A binder for this site on the PilZ domain-containing protein had to solve a mixed chemical problem. Strands and loops placed positively charged, polar and greasy side chains close together, and covering the nonpolar surface risked burying a charge or stranding a hydrogen-bonding group.

The target sequence: MAAPKKRETRKSMKQPAWITLEGGFAVRHCLVQDISTAGAKLTLQDAAALPATIRLAFARDARTGRLCQVVWRRGASVGVKFIGK

The starting antibody Fv: VH: EVQLVQSGAEVKKPGESLRISCKGSGYTFTLVFIEWVRQMPGKGLEWMGDIYPYLSVITYSPSFQGHVTISADKSISTAYLQWSSLKASDTAMYYCARNGDDTTNVFAYWGQGTLVTVSS VL: DIVMTQTPLSLPVTPGEPASISCKSSQSLYFEQIGINQLTWYLQKPGQSPQLLIYWASTRASGVPDRFSGSGSGTDFTLKISRVEAEDVGVYYCQNSLYDPYTFGQGTKLEIK

Predicted starting complex, target first:
Amino acid sequence: MAAPKKRETRKSMKQPAWITLEGGFAVRHCLVQDISTAGAKLTLQDAAALPATIRLAFARDARTGRLCQVVWRRGASVGVKFIGK
Amino acid sequence: EVQLVQSGAEVKKPGESLRISCKGSGYTFTLVFIEWVRQMPGKGLEWMGDIYPYLSVITYSPSFQGHVTISADKSISTAYLQWSSLKASDTAMYYCARNGDDTTNVFAYWGQGTLVTVSS
Amino acid sequence: DIVMTQTPLSLPVTPGEPASISCKSSQSLYFEQIGINQLTWYLQKPGQSPQLLIYWASTRASGVPDRFSGSGSGTDFTLKISRVEAEDVGVYYCQNSLYDPYTFGQGTKLEIK
Repeated sequence: MAAPKKRETRKSMKQPAWITLEGGFAVRHCLVQDISTAGAKLTLQDAAALPATIRLAFARDARTGRLCQVVWRRGASVGVKFIGK
Repeated sequence: EVQLVQSGAEVKKPGESLRISCKGSGYTFTLVFIEWVRQMPGKGLEWMGDIYPYLSVITYSPSFQGHVTISADKSISTAYLQWSSLKASDTAMYYCARNGDDTTNVFAYWGQGTLVTVSS
Repeated sequence: DIVMTQTPLSLPVTPGEPASISCKSSQSLYFEQIGINQLTWYLQKPGQSPQLLIYWASTRASGVPDRFSGSGSGTDFTLKISRVEAEDVGVYYCQNSLYDPYTFGQGTKLEIK
């Protein structure tokens, strides 16, 4: 089999979410535009300033979030993949 | 107290333009979705689309994509639904709604509705 | 689009008797990331705007009497009224609250016999 070109099936949704940066001092509001078992597309203000590793939570308590790696950025949008819990 | 107050009833002719409004108060307007719902006479509820003003994200139901325009003016906490050219089939009650404080896509608060009548 | 199918579409009820409304979705409404079913119920009383009754399949909205209960998961959901009162008349809608477009069921008209 050649390189896996098939993307994970993405389910379109609009889910408010919160990004916690390393150190835990900043919580940034974002919108989850779609999600799969492997990752998500996020929309947020100042997406270009986002560090490469973030924690994404679906409740205001960031301790419930998932560890993510930023894999692409385009305008106000960011693609992430889930890399841990 | 959360309130959504919609603009008054409209009587229009086919081909005319129209913009109706939904003014929010008692909450932070930018941090919620404002939803638009159509109810044709004697029929059920139809989700038309929404706007998230904080991020300027607008989503349309496929059935309404290209037929209406959703927008907002954050400075006056108001969302809009607009037609460039009305049809008789646009005759309906139009509601705005917003999500609950910690809920997504749960329409916890509703405006009073705007009746739009399009007839010759 | 997720199709939401309600049964029955018309529900005449004697006051004081129970009522039950079924809602089936064409796809699961379970959101794994937070462990909830994103299914919502509304009531539209005659001449009024819709009002929220139940969210997350089983959580009553503020001010909703405890005679209203929601249950179910995945694709099958039920709204129950333990003892119907005259003020409960109107049209009940279920809604997919997980995936856009956020489609409604056809509505169930509850009437007093």

Heavy-chain residues carry the prefix H: and light-chain residues L:, numbered sequentially along each chain, while target residues have no prefix. All structures here were modeled, so every effect on binding is a prediction and none was measured. The starting Fv could not be placed on the target with confidence.

The mutation L:L98->T left predicted binding about where it was. The small polar threonine in CDR-L3 only grazed M13, and with no reliable starting complex there was no way to tell what the leucine had been doing. The starting sequence remained the best design so far.

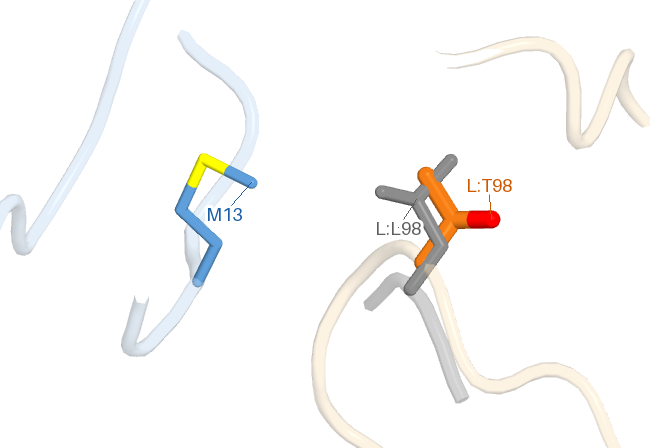
L:L98->T beside M13, with the old side chain in gray, the new one in orange and target residues in blue. In every panel, a dashed line is a polar contact in that particular model; the text follows the consensus of the predictions, so the two can differ.

L:Q38->Y/L:L98->D/L:Y99->W was expected to be a weaker binder than the start. It put larger aromatic rings into CDR-L1 and CDR-L3 and an acid in place of a leucine. Neither design settled into a trustworthy pose, so contacts could not explain the difference, and the mutations were dropped.

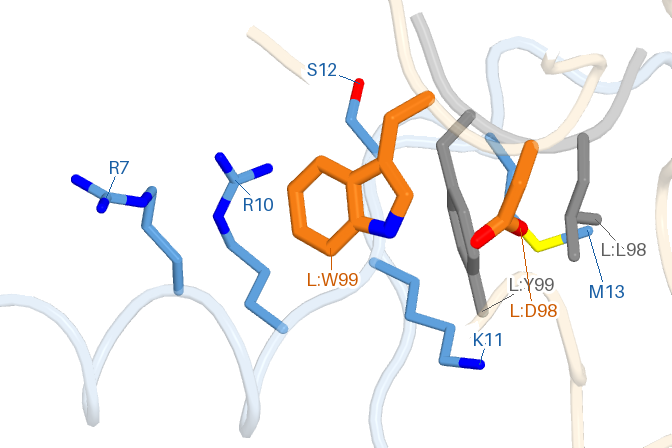
L:Y99->W and L:L98->D, drawn with R7, R10, K11, S12 and M13.

With H:L55->D/L:D100->N, predicted binding was weaker than for the start. This mutant added a negative charge to CDR-H2 and removed one from CDR-L3. Its placement was again too uncertain to read, leaving no grounds to blame either mutation, and neither was retained.

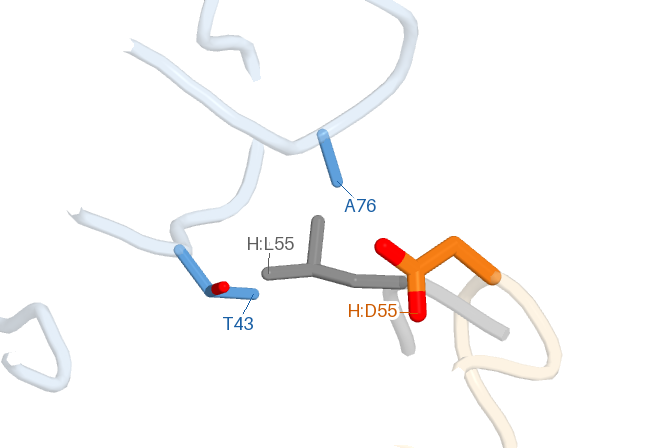
H:L55->D near T43 and A76, with the old binder laid onto the new pose.

L:Q33->F was predicted to strengthen binding. Where the glutamine had no dependable placement, the CDR-L1 phenylalanine nestled against I35, F58, R66 and F82. That patch offered aliphatic and aromatic carbon, along with an arginine, which can also lie comfortably against a ring. Covering it with a flat, nonpolar side chain probably gave the Fv an anchor. This mutant became the best design so far.

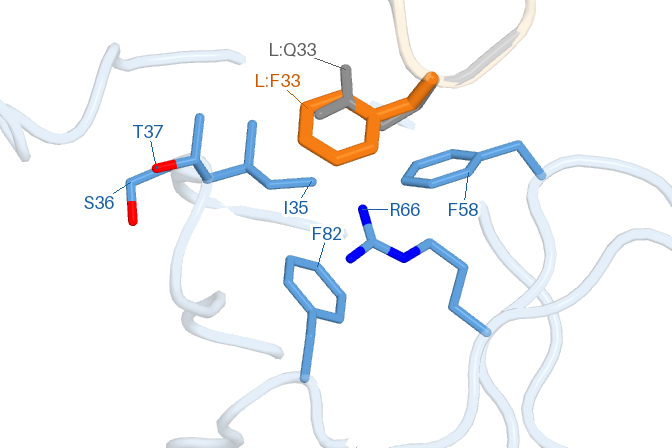
L:Q33->F among I35, S36, T37, F58, R66 and F82.

Built on that design, H:D50->S/H:Y54->R/L:Y99->W was predicted to bind better. The aspartate at H:50 had made no consistent contact, whereas the serine lay against K14, which also gained a salt bridge from H:E35 and a hydrogen bond and close contact from H:N105. Trimming the aspartate may have let the lysine reach a better-placed acid. H:R54 kept the tyrosine's contact with H29 but gave up its contact and hydrogen bond with Q45.

In the light chain, the broader ring of L:W99 reached I35 while still covering K11 and M13, and L:D100 lost a hydrogen bond to S12. The credit could not be divided among the mutations, and all three were carried forward.

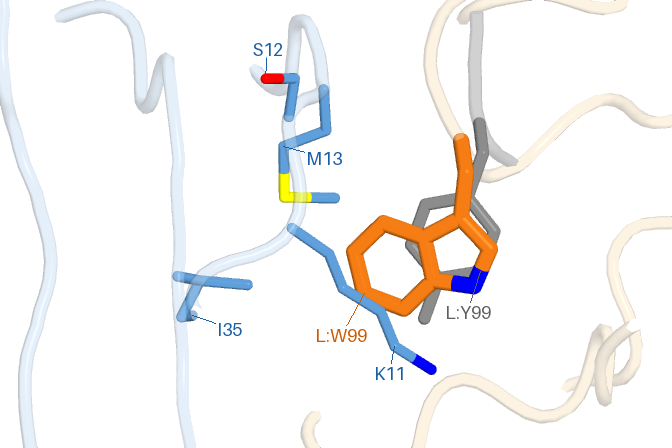
L:Y99->W with K11, S12, M13 and I35.

Next came L:Y102->K, which was expected to hurt. The tyrosine had rested against K14 and hydrogen-bonded to its backbone, but the lysine hardly reached it. H:S50 lost its contact with K14, H:N105 lost a hydrogen bond to it, and H:R54 left H29, although H:L55 picked up T43. Replacing a supporting ring with a like charge probably unsettled the pocket around the target's lysine. The tyrosine stayed.

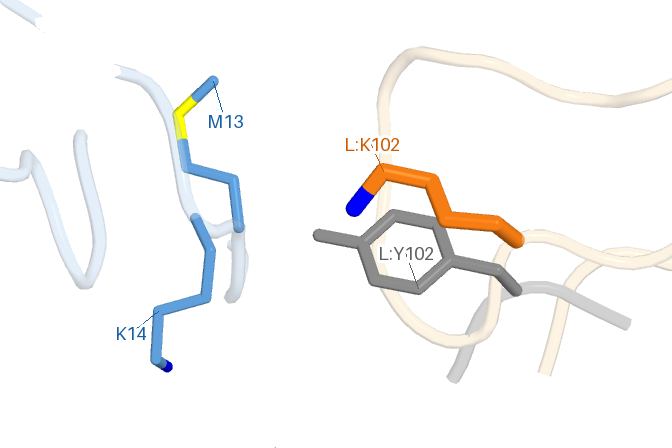
L:Y102->K next to M13 and K14.

For H:G100->L, predicted binding was stronger. Neither glycine nor leucine made lasting contact with the target, so the effect seemed indirect. Farther along CDR-H3, H:T103 gained a backbone hydrogen bond to Q15 and leaned on W18, while H:T104 let go of P16. Leucine allows far fewer backbone conformations than glycine and may have held the loop in a more suitable shape. It joined the best design so far.

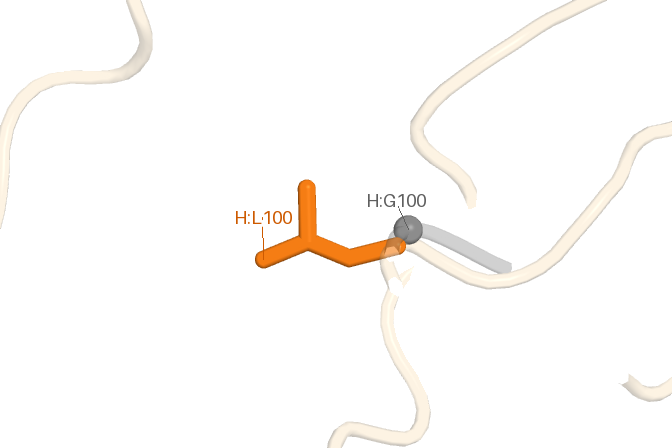
H:G100->L, with no target residue close enough to be drawn.

The neighboring mutation, H:D101->N, made no appreciable difference to predicted binding and was not kept. Acid and amide alike had no regular partner on the target. L:F31 gained contact with Q15, while the H:R54 contact with H29 and the H:T103 backbone bond to Q15 disappeared. Those interactions could evidently be lost without an obvious net penalty.

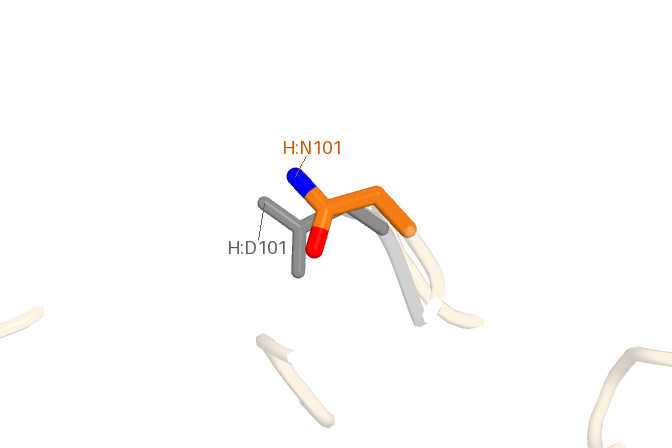
H:D101->N, with no target residue near enough to appear.

L:F33->Q/L:W99->Y, which restored two starting residues, was expected to be a much weaker binder. The glutamine still touched I35 and F58 but no longer R66 or F82, and the tyrosine held K11 and M13 but fell short of I35. H:N105 also lost its bond to the K14 backbone and H:R54 lost H29. New contacts from H:L55 to L31 and L:F31 to Q15 apparently could not offset the thinner aromatic cover, so both larger rings stayed.

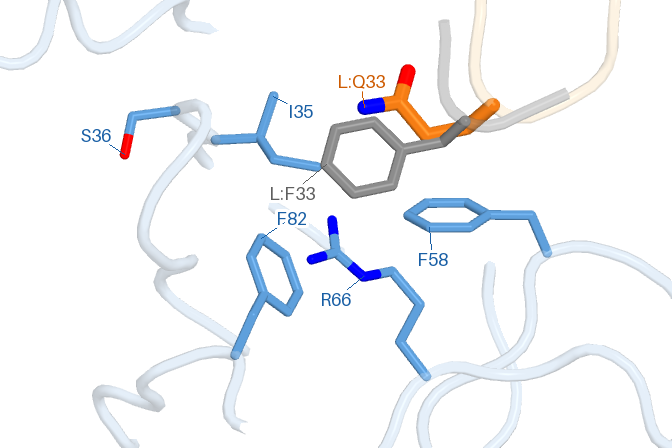
L:F33->Q with I35, S36, F58, R66 and F82.

H:S50->A/L:F33->M was predicted to weaken binding and was set aside. Alanine touched K14 as the serine had, while methionine kept F58, R66 and F82 but missed I35. A flexible nonpolar chain may have filled this patch less completely than a rigid ring, though the loss of the serine hydroxyl could also have contributed.

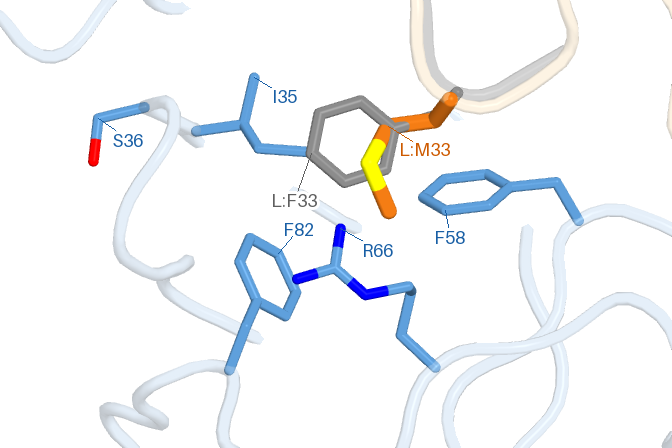
L:F33->M with I35, S36, F58, R66 and F82.

Predicted binding was far weaker for H:F33->S/L:F33->L/L:L98->F, and the mutant was discarded. H:F33 had covered K14, P16 and L31, L:F33 had filled the patch around F58, and L:L98 had only skimmed S12 and M13. The mutant had no reliable pose. Removing an interface ring from each chain was a plausible cause, but the three mutations could not be separated.

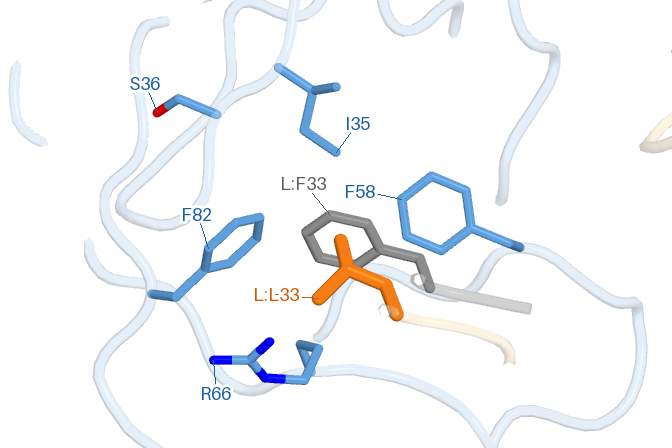
L:F33->L with I35, S36, F58, R66 and F82.

H:L55->F/L:L98->Y/L:D100->G was predicted to bind much worse than the best design so far. The leucine at H:55 had touched C30 and L44, and phenylalanine extended this to L31, T43 and Q45. L:Y98 settled against K11 and M13. L:G100 preserved the backbone-to-backbone hydrogen bond with S12 but lost the aspartate's packing there.

Meanwhile H:T103 lost both Q15 and W18, and H:R54 lost H29. The bulkier rings may have gained their contacts by nudging the Fv out of register, or the glycine may have loosened CDR-L3. None of these mutations was kept.

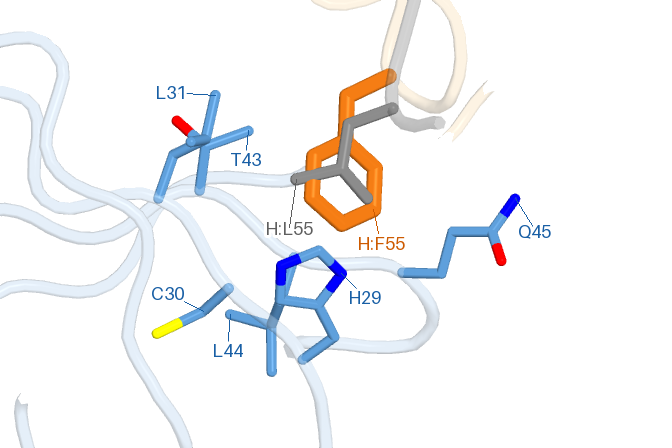
H:L55->F with H29, C30, L31, T43, L44 and Q45.

Chemically conservative, H:L55->I/L:F31->Y was expected to hurt badly. Isoleucine kept L44 but exchanged C30 for T43 and Q45. L:F31 had lain across M13, I35 and F58, whereas tyrosine touched only M13 and Q15. L:W99 also lost I35, H:Y52 lost its packing against H29, and H:T103 lost its bond to Q15. The added hydroxyl may have been unwelcome on that greasy surface, although altered branching at H:55 could have shifted the fit too. Both original residues stayed.

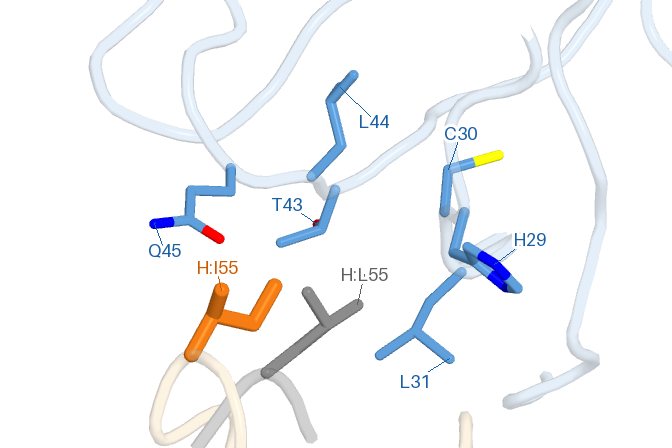
H:L55->I with H29, C30, L31, T43, L44 and Q45.

On its own, H:N105->Y was predicted to bind worse. The asparagine had hydrogen-bonded to the K14 backbone. Tyrosine merely lay against K14, and the H:E35 salt bridge disappeared, as did the H:R54 contact with H29 and the H:T103 bond to Q15. There were new hydrogen bonds from H:T59 to K14 and L:Q38 to Q15, and L:F31 touched Q15. The ring probably diverted the lysine from its acidic partner, and the asparagine was retained.

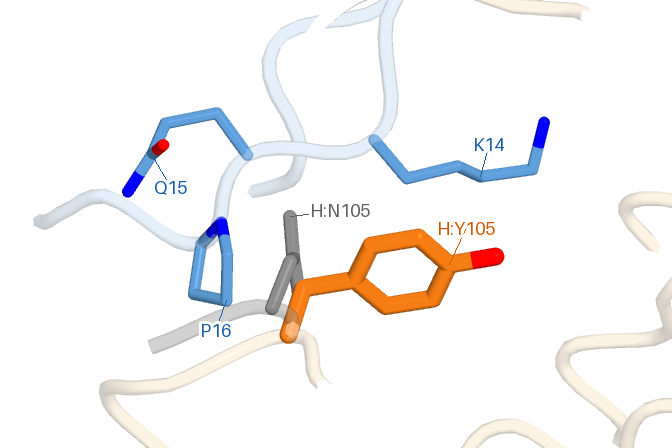
H:N105->Y beside K14, Q15 and P16.

L:F33->T/L:Y102->L was predicted to weaken binding sharply, and it was not adopted. Threonine offered little surface in place of the ring that had spanned I35, F58, R66 and F82, and leucine could not reproduce the tyrosine's hydrogen bond to the K14 backbone. The model no longer placed the Fv with confidence, so these explanations rested on the old contacts alone.

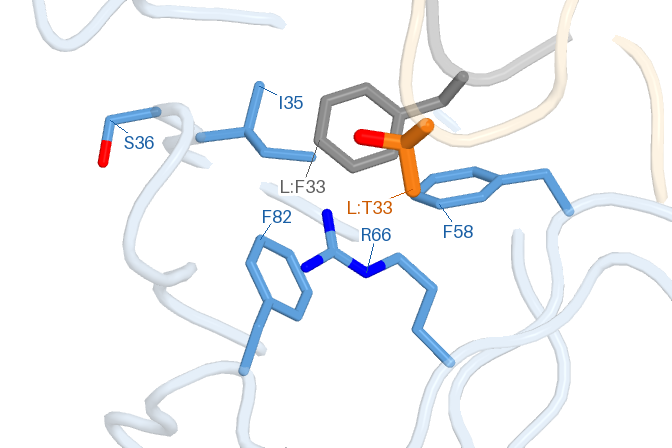
L:F33->T with I35, S36, F58, R66 and F82.

With H:Y52->R/L:I34->V, predicted binding was far weaker. H:Y52 had hydrogen-bonded to H29 and rested on both H29 and L31, and L:I34 had touched F58. The mutant's position on the target was unresolved. A flexible cation may have been a poor substitute for the ring, and the shorter valine may have exposed part of F58. The best design so far was unchanged.

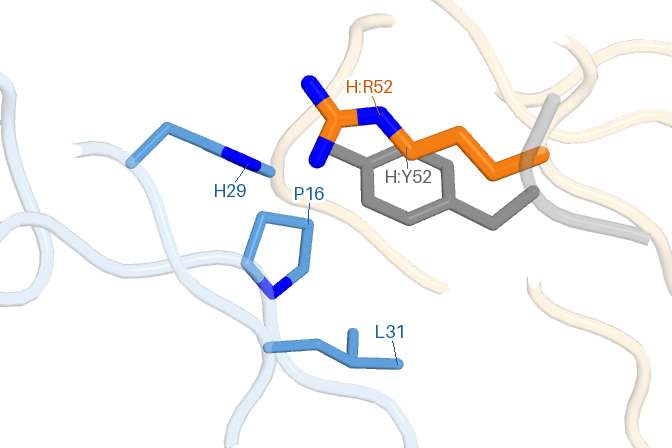
H:Y52->R with P16, H29 and L31, the mutant laid onto the earlier design's pose.

H:T103->S/L:D100->N was expected to help. Serine preserved the backbone bond to Q15 and the contact with W18, so the threonine methyl seemed dispensable. Asparagine kept the packing and backbone pairing with S12 and added another hydrogen bond to it, plausibly because an amide can donate as well as accept. H:L55 also gained L31. L:D100->N had appeared earlier in a weaker mutant, but with a different partner and background, and its own contribution was never isolated. Both mutations were kept.

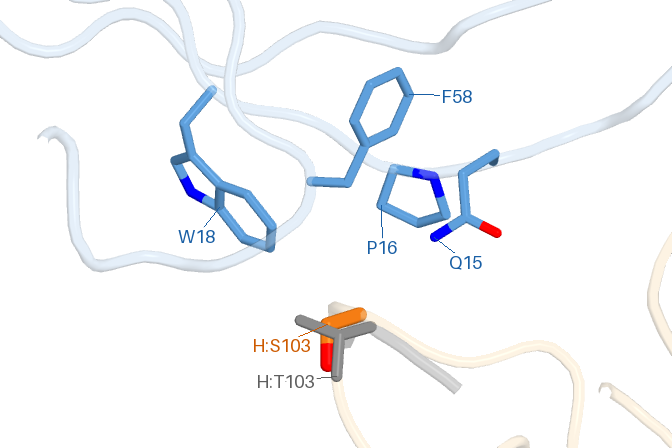
H:T103->S with Q15, P16, W18 and F58.

That mutant was the best design overall, combining H:D50->S/H:Y54->R/H:G100->L/H:T103->S with L:Q33->F/L:Y99->W/L:D100->N. It was predicted to bind far better than the start, through a confidently modeled interface.

The final sequence: VH: EVQLVQSGAEVKKPGESLRISCKGSGYTFTLVFIEWVRQMPGKGLEWMGSIYPRLSVITYSPSFQGHVTISADKSISTAYLQWSSLKASDTAMYYCARNLDDSTNVFAYWGQGTLVTVSS VL: DIVMTQTPLSLPVTPGEPASISCKSSQSLYFEFIGINQLTWYLQKPGQSPQLLIYWASTRASGVPDRFSGSGSGTDFTLKISRVEAEDVGVYYCQNSLWNPYTFGQGTKLEIK

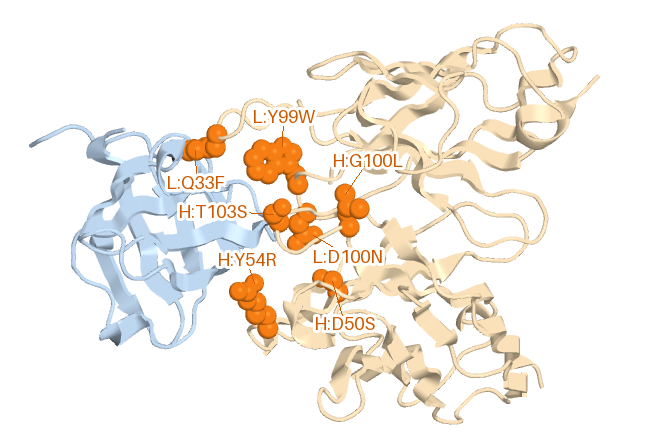
The whole final complex, with the target in pale blue, the binder in pale orange and side chains that differ from the start as orange spheres.

Taken together, the predictions favored aromatic cover for the target's nonpolar surface. The clearest case was phenylalanine at L:33, against I35, F58, R66 and F82. Every mutant that replaced it with glutamine, methionine, leucine or threonine was predicted to bind worse, though each carried other mutations. L:F31, L:I34 and L:W99 extended this cover across F58, I35 and M13.

Around K14, the models favored a fitted, partly polar pocket: the H:E35 acid for its charge, H:N105 and L:Y102 for its backbone, and H:F33, H:T59 and a small H:S50 alongside. Lysine at L:102 and a bulky ring at H:105 were each disfavored. H29 and L31 were served by the H:Y52 ring, with H:L55 against C30 and L31 and H:R54 bonding to H29. That arginine sat close to the like charge of R60, a possible liability, while H:D102 gave R60 a salt bridge.

Elsewhere, the preferred design used small polar residues, L:N100 at S12 and H:S103 at Q15 and W18, with leucine at H:100 apparently shaping CDR-H3 without touching the target. The predictions argued against stripping out the interface rings, crowding K14, or assuming that a larger side chain with more contacts would make a stronger binder.